Substitutions in a nanobody against an ArsC family regulator

An aspartate on a loop, its charge set beside a helical patch rich in methionine, was the most distinctive residue of the site. The target was a bacterial ArsC family transcriptional regulator, and the binder a nanobody of 123 residues. All structures and effects on binding described here came from a prediction model, and none was measured at the bench.

Target sequence: MLFICYPKCTTCQKARKWLEEHKMQYTERNIATNNPTYEELKTWHEKSGLPLKRFFNTSGMIYREMQLKDKLPSMSEEEQLKLLATDGMLVKRPILITEDKVLVGFKEADWDTLERSLQG

Starting nanobody: EVQLVESGGGLVQPGGSLRLSCAASGFSIEKNYMSWVRQAPGKGLEWIGTIYTKGFIIYNPSLKSLVTISRDNSKNTLYLQMNSLRAEDTATYYCAALVRYDYDGEYTYKLYWGQGTTVTVSS

Structure prediction before any mutation:
Amino acid sequence: MLFICYPKCTTCQKARKWLEEHKMQYTERNIATNNPTYEELKTWHEKSGLPLKRFFNTSGMIYREMQLKDKLPSMSEEEQLKLLATDGMLVKRPILITEDKVLVGFKEADWDTLERSLQG
Amino acid sequence: EVQLVESGGGLVQPGGSLRLSCAASGFSIEKNYMSWVRQAPGKGLEWIGTIYTKGFIIYNPSLKSLVTISRDNSKNTLYLQMNSLRAEDTATYYCAALVRYDYDGEYTYKLYWGQGTTVTVSS
Repeated sequence: MLFICYPKCTTCQKARKWLEEHKMQYTERNIATNNPTYEELKTWHEKSGLPLKRFFNTSGMIYREMQLKDKLPSMSEEEQLKLLATDGMLVKRPILITEDKVLVGFKEADWDTLERSLQG
Repeated sequence: EVQLVESGGGLVQPGGSLRLSCAASGFSIEKNYMSWVRQAPGKGLEWIGTIYTKGFIIYNPSLKSLVTISRDNSKNTLYLQMNSLRAEDTATYYCAALVRYDYDGEYTYKLYWGQGTTVTVSS
């Protein structure tokens, strides 16, 4: 599974600890230096079943300072995906990508449910 | 040491065109977020558009047909082209930058404003 994170983010550090404690095998990718591409984001959004807004780092400085809350409603989904692909710091982290699922943000209950589904 | 200096404002006839410039120093405009914002007399701030990293541009939908944002990275200068100007386009036009700082992999951001350039559209 692929673990997309910002190493300095405390939420990402908690998620990494969860992965290690549950002995998950994963590849780690730095969201800032190796940011998601447009095609990846499009695929992950479709697979996640989540609204595209959930992929934005709404607590981030860029989101607040550029007032994206007010701007996103006037943007198409294609424009929002292109925007997310410009800078990994705009993207909600962590993201966990498996064969069947994409989890956005760290919610321990959701990650526990994923683990149970992988183990059968 | 970060500075944003707008220029190119002045008096223009209705229906005319004008190009504003924003000269940046102390950071690279190519690697940061640049915006144009205006404030008409007695009104609040109105966002015009933002150029994001890698050159992606988002405009205010109500102004999209009237304006074009561009940049010249070699001159570290942001531009606003305005066409078919009307009296309601009379405003002070500001350049703004959200500048990223990297402290050992920890990114922080600071918002900077220029002092503005005044455009008056009048007969």

Residues are numbered sequentially along each chain, without an antibody scheme. That aspartate, the target's D87, began with a hydrogen bond from Y33 in the nanobody's CDR1 and a salt bridge from R100 in CDR3. CDR3 also covered the target's M61, I62 and M66 and reached its Y6 loop, while CDR2 lay along the helix from E79 to T86. At each step, a script made substitutions in the running best.

Step 1. With T53K+G105Y, predicted affinity fell. In CDR2, T53 had hydrogen-bonded to the backbone of the target's T86, and lysine traded that for a salt bridge with D87. In CDR3, Y105 kept the backbone hydrogen bond to the target's Y6 and leaned on K8, but the binder's Y107 lost its own backbone bond to Y6. The lost bonds may have outweighed the new contacts, though neither substitution could be blamed alone.

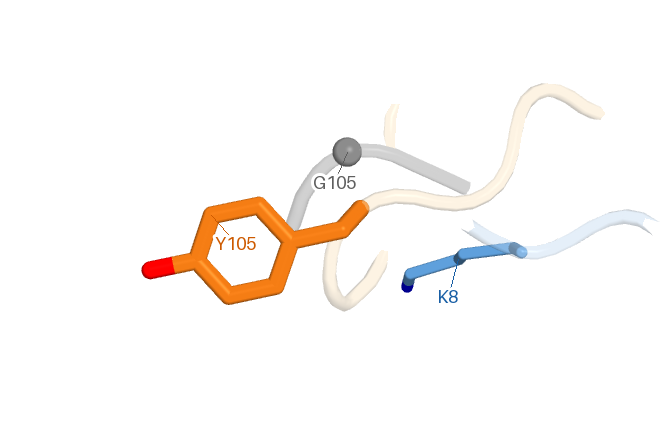
G105Y beside the target's K8, with the old side chain gray, the new one orange and the target's residues blue. Throughout, dashed lines are the polar contacts of just the one model drawn; the text follows the consensus of the predictions, so the two can differ.

Step 2. Y33N left computed binding about level, and the starting design remained the running best. The tyrosine had rested against the target's I62 and D87 and hydrogen-bonded to the latter, whereas asparagine only grazed I62 and M66. Meanwhile the binder's Y109 gained a hydrogen bond to D87 and contact with M89, which perhaps made up for the missing ring.

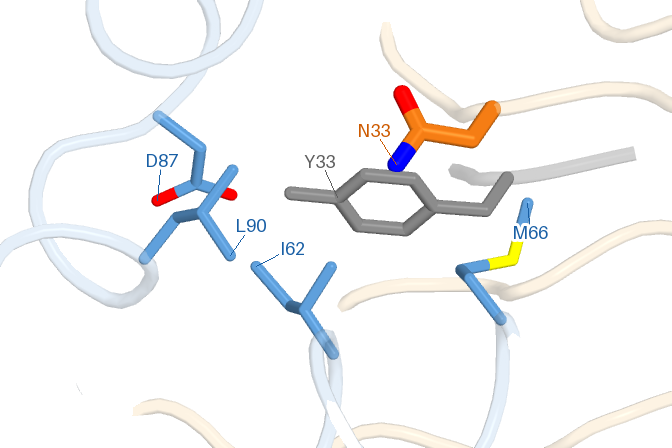
Y33N among the target's I62, M66, D87 and L90.

Step 3. G105Y+E106M was predicted to diminish binding. This time Y105 lost the backbone hydrogen bond to the target's Y6 and merely brushed Y6 and K8. Methionine at binder position 106 engaged those residues as faintly as glutamate had. The CDR3 loop seemed to have given up a bond without getting useful packing in return.

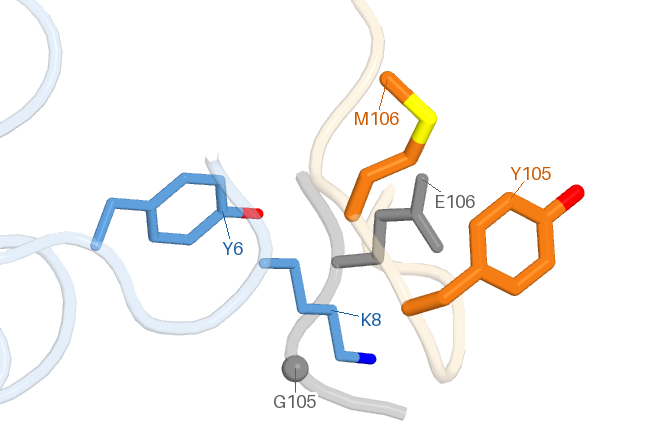
G105Y+E106M near the target's Y6 and K8, with the old binder laid onto the new pose.

Step 4. Predicted affinity rose with K31D+E106Y, which became the running best. Position 31 in CDR1 had no steady contact with the target before or after. In CDR3, where glutamate had hardly reached the target, Y106 now lay against K8. An aromatic ring suits the long aliphatic stem and charged tip of a lysine, making this the likelier source of the gain, although K31D could have contributed.

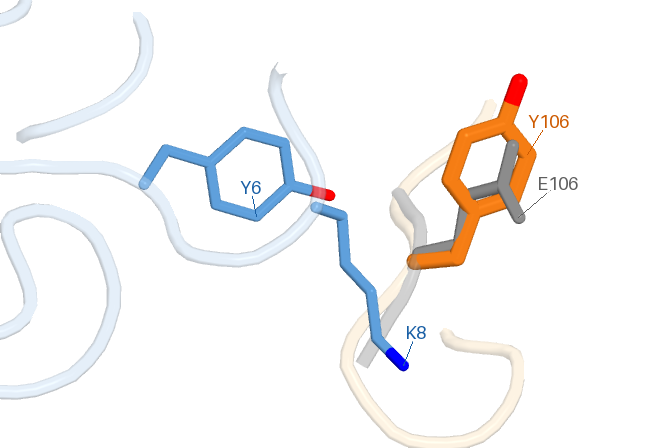
E106Y beside the target's Y6 and K8.

Step 5. Y52S+F56N made the nanobody far less likely to bind, by the model. In CDR2, Y52 had covered the target's L83, and F56 had spread across E79, K82, L83 and T86. The variant could not be placed reliably, so its contacts were unknown. Small polar side chains probably removed too much hydrophobic cover from this helix.

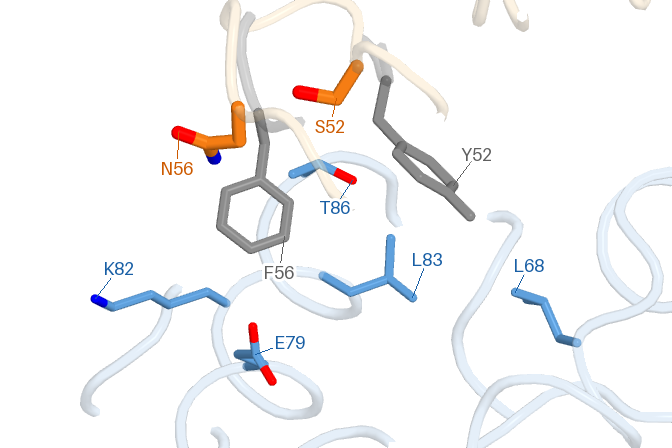
Y52S+F56N laid onto the earlier design's pose, with the target's L68, E79, K82, L83 and T86.

Step 6. T53H+L98K sent computed binding sharply down. The binder's T53 had bonded to the backbone of T86, and its L98, in CDR3, had nestled against the target's I62, E65 and M66. No trustworthy arrangement of the new complex emerged. Burying a charge against isoleucine and methionine was a plausible cause, even with E65 nearby, but the histidine may also have hurt.

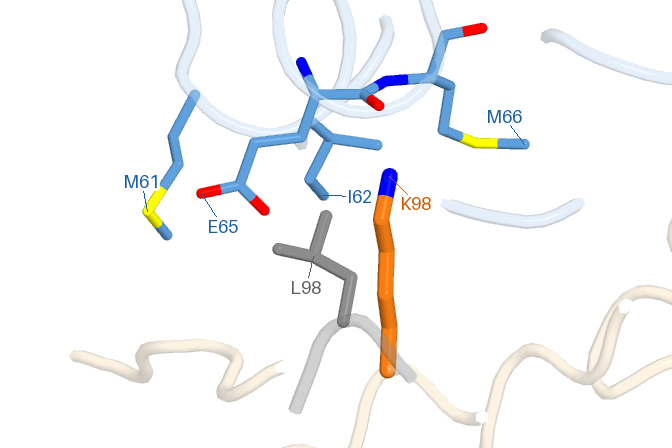
L98K with the target's M61, I62, E65 and M66.

Step 7. For F56V+G105A, predicted affinity was lower. Valine reached only T86 on the target helix that phenylalanine had spanned. A105 kept the backbone bond to the target's Y6 and added contact with K8, yet the binder's Y107 lost its hold on Y6 and A32, and its Y33 stopped packing against D87. Either the short valine or a disturbed CDR3 could have been responsible.

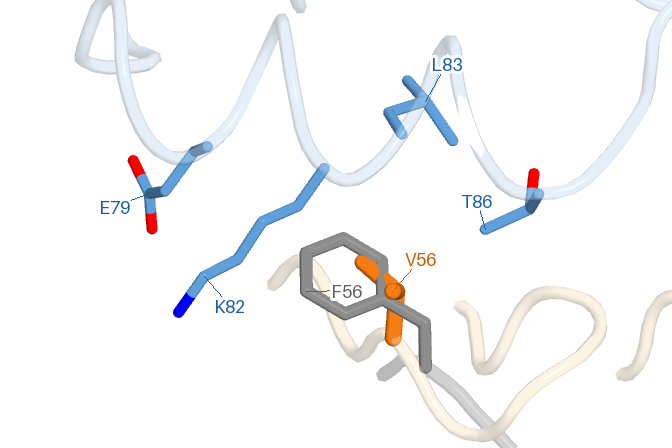
F56V against the target's E79, K82, L83 and T86.

Step 8. F56L+Y106E made no appreciable difference to predicted affinity and was not kept. Leucine held on to the target's K82, L83 and T86, giving up only E79, while the return to glutamate in CDR3 gave up the packing against the target's K8. Both substitutions might have been neutral, or their effects might have cancelled.

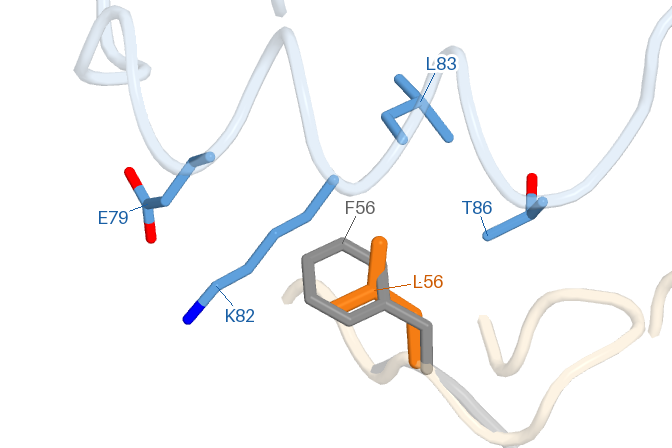
F56L against the target's E79, K82, L83 and T86.

Step 9. Y33F+D102E was predicted to boost binding and was carried forward. Without the hydroxyl, F33 stayed on the target's I62 and M66 but left D87 for T86. The binder's Y109 took up a hydrogen bond to D87, as it had in step 2, while its Y107 and T108 gained packing against Y6 and M61, respectively. Phenylalanine may have allowed that change of partner while keeping the ring that asparagine lacked. Position 102 in CDR3 made no steady contact either way, although its share was not isolated.

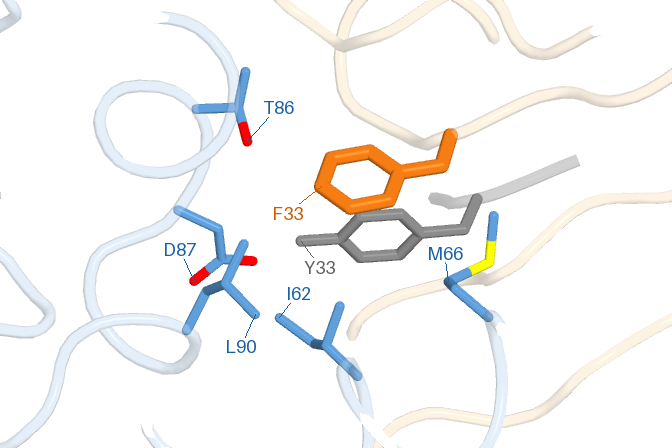
Y33F among the target's I62, M66, T86, D87 and L90.

Step 10. With I29F+Y106D, predicted affinity fell steeply. Position 29 in CDR1 stayed off the interface. D106 still lay against the target's K8 and added a hydrogen bond to Y6, and the binder's D104 formed a salt bridge with K8. However, the binder's Y107, T108 and Y109 lost their packing against Y6, M61 and D87, respectively. These mixed changes did not readily explain so large a drop; a bulky F29 might have strained CDR1.

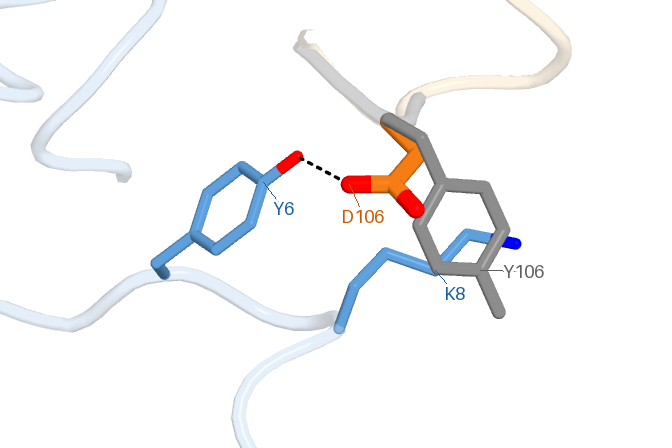
Y106D beside the target's Y6 and K8.

Step 11. Computed binding went down with L98F alone. The ring kept leucine's contacts with the target's I62, E65 and M66 and extended to M61. Around it, the binder's F33 picked up D87 and its Y52 picked up M66, while Y109 ceased to pack against D87. Broader contact thus brought no benefit, possibly because the larger side chain crowded a spot that leucine already filled.

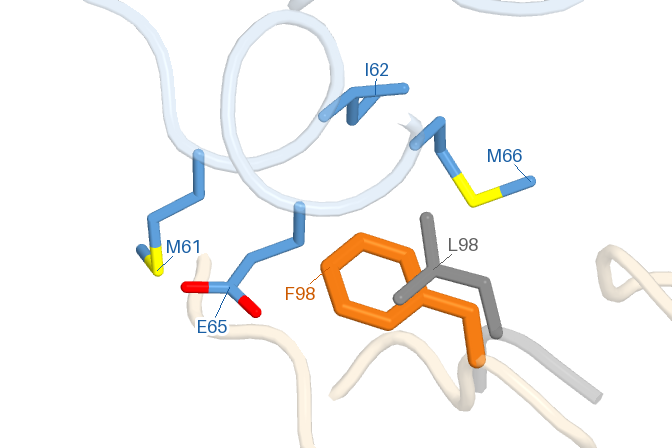
L98F with the target's M61, I62, E65 and M66.

Step 12. Y109L gave a much lower predicted affinity. This CDR3 tyrosine had touched the target's M61, I62, D87 and M89 and hydrogen-bonded to D87; leucine retained only M61 and I62. The binder's F33 also shifted from T86 to D87, and its T108 lost M61. Hydrophobicity alone was apparently insufficient where tyrosine had linked the nonpolar patch to the aspartate.

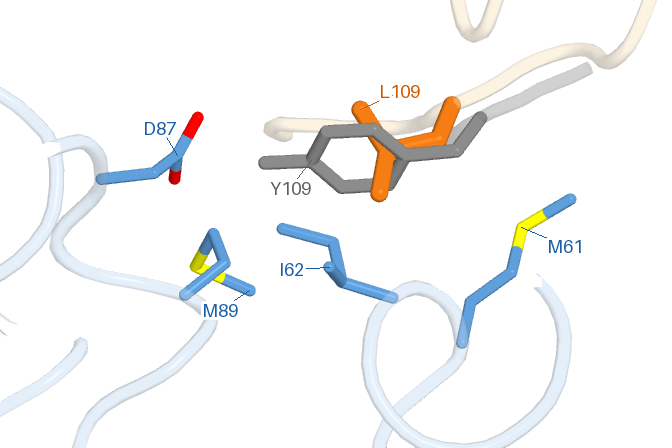
Y109L among the target's M61, I62, D87 and M89.

Step 13. L98R+L111R was predicted to diminish binding severely. The binder's L98 had sat against I62, E65 and M66, whereas L111, further along CDR3, had only skimmed the target's E65. The model found no convincing placement for the variant. As in step 6, a positive charge at position 98 was the natural suspect, but again it came with a second substitution.

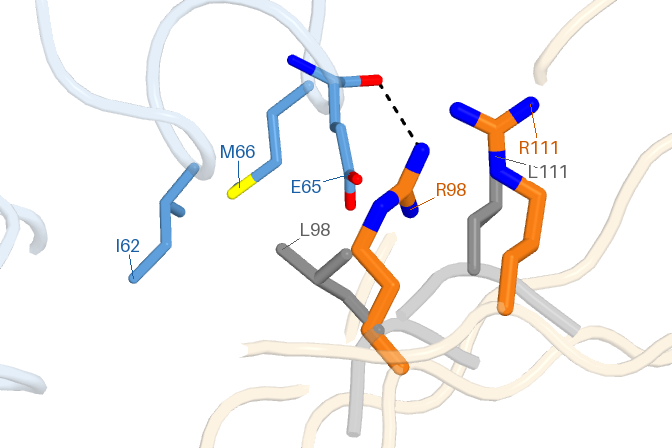
L98R+L111R near the target's I62, E65 and M66.

Step 14. With F56L on its own, computed binding went up, giving a new running best. By now phenylalanine touched just the target's K82 and L83, and leucine touched the same residues, so the contacts did not explain the gain. Leucine may simply have fitted the helix more comfortably. The result suggested that Y106E had masked a benefit in step 8, though the surrounding design had since changed.

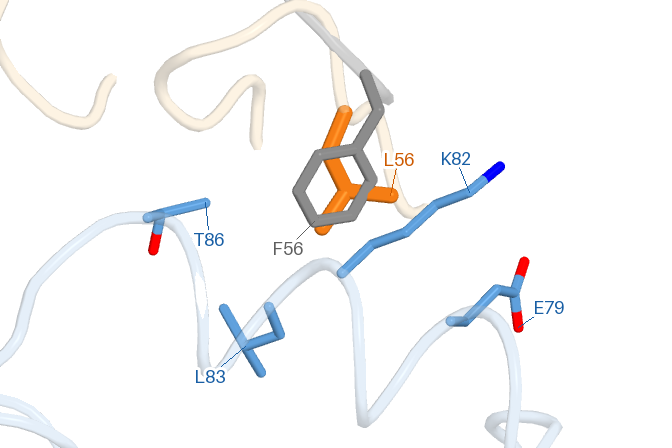
F56L beside the target's E79, K82, L83 and T86.

Step 15. By the model, T50E+G105F was far less likely to bind. In CDR2, E50 kept threonine's contact with the target's M66 and added a salt bridge with K71, and the binder's P61 met S74. But F105 lost the backbone bond to the target's Y6, and the binder's Y107 and Y109 lost packing against Y6 and D87, respectively. A carboxylate against methionine, a distorted CDR3, or both may have cost more than the salt bridge returned.

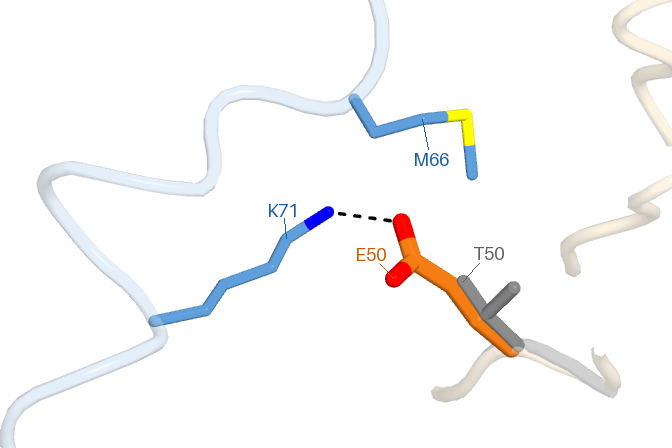
T50E with the target's M66 and K71.

Step 16. Predicted affinity held roughly steady with R100K+Y106E, and the running best stayed in place. Lysine preserved arginine's salt bridge with the target's D87, while E106 again let go of K8. Either positive side chain seemed adequate at binder position 100, and any advantage of Y106 was presumably modest or offset here.

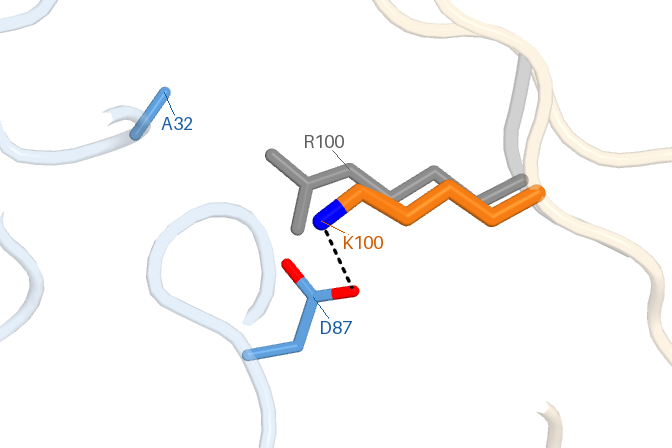
R100K near the target's A32 and D87.

The best design overall came from step 14 and carried K31D+Y33F+F56L+D102E+E106Y. Its predicted affinity was far higher than that of the start, and its interface was modelled with confidence.

Final nanobody: EVQLVESGGGLVQPGGSLRLSCAASGFSIEDNFMSWVRQAPGKGLEWIGTIYTKGLIIYNPSLKSLVTISRDNSKNTLYLQMNSLRAEDTATYYCAALVRYEYDGYYTYKLYWGQGTTVTVSS

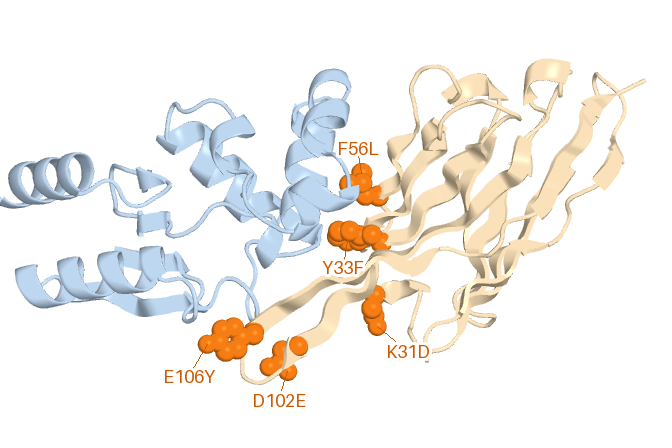
The whole final complex, with the target pale blue, the binder pale orange and the side chains that differ from the start as orange spheres.

Taken together, the predictions favored hydrophobic cover for the target's I62 and M66, with polar partners for D87 at the edge. In the binder, that meant tyrosine rather than leucine at 109, arginine or lysine at 100, and probably phenylalanine at 33. Leucine suited position 98, where a ring did worse and both variants bearing a charge did far worse. In CDR2, the favored arrangement had Y52 and L56 against the target's L83 and T53 bonded to the backbone of T86; designs with small or polar replacements at 52 and 56 fared poorly.

At the target's Y6 loop, the predictions favored keeping the backbone hydrogen bonds of the binder's G105 and Y107, with weaker support for tyrosine at 106. Every variant that replaced G105 had lower predicted affinity, though each carried another substitution. The model also gave no reason to chase new salt bridges, since the designs that gained them lost backbone bonds or packing and came out behind.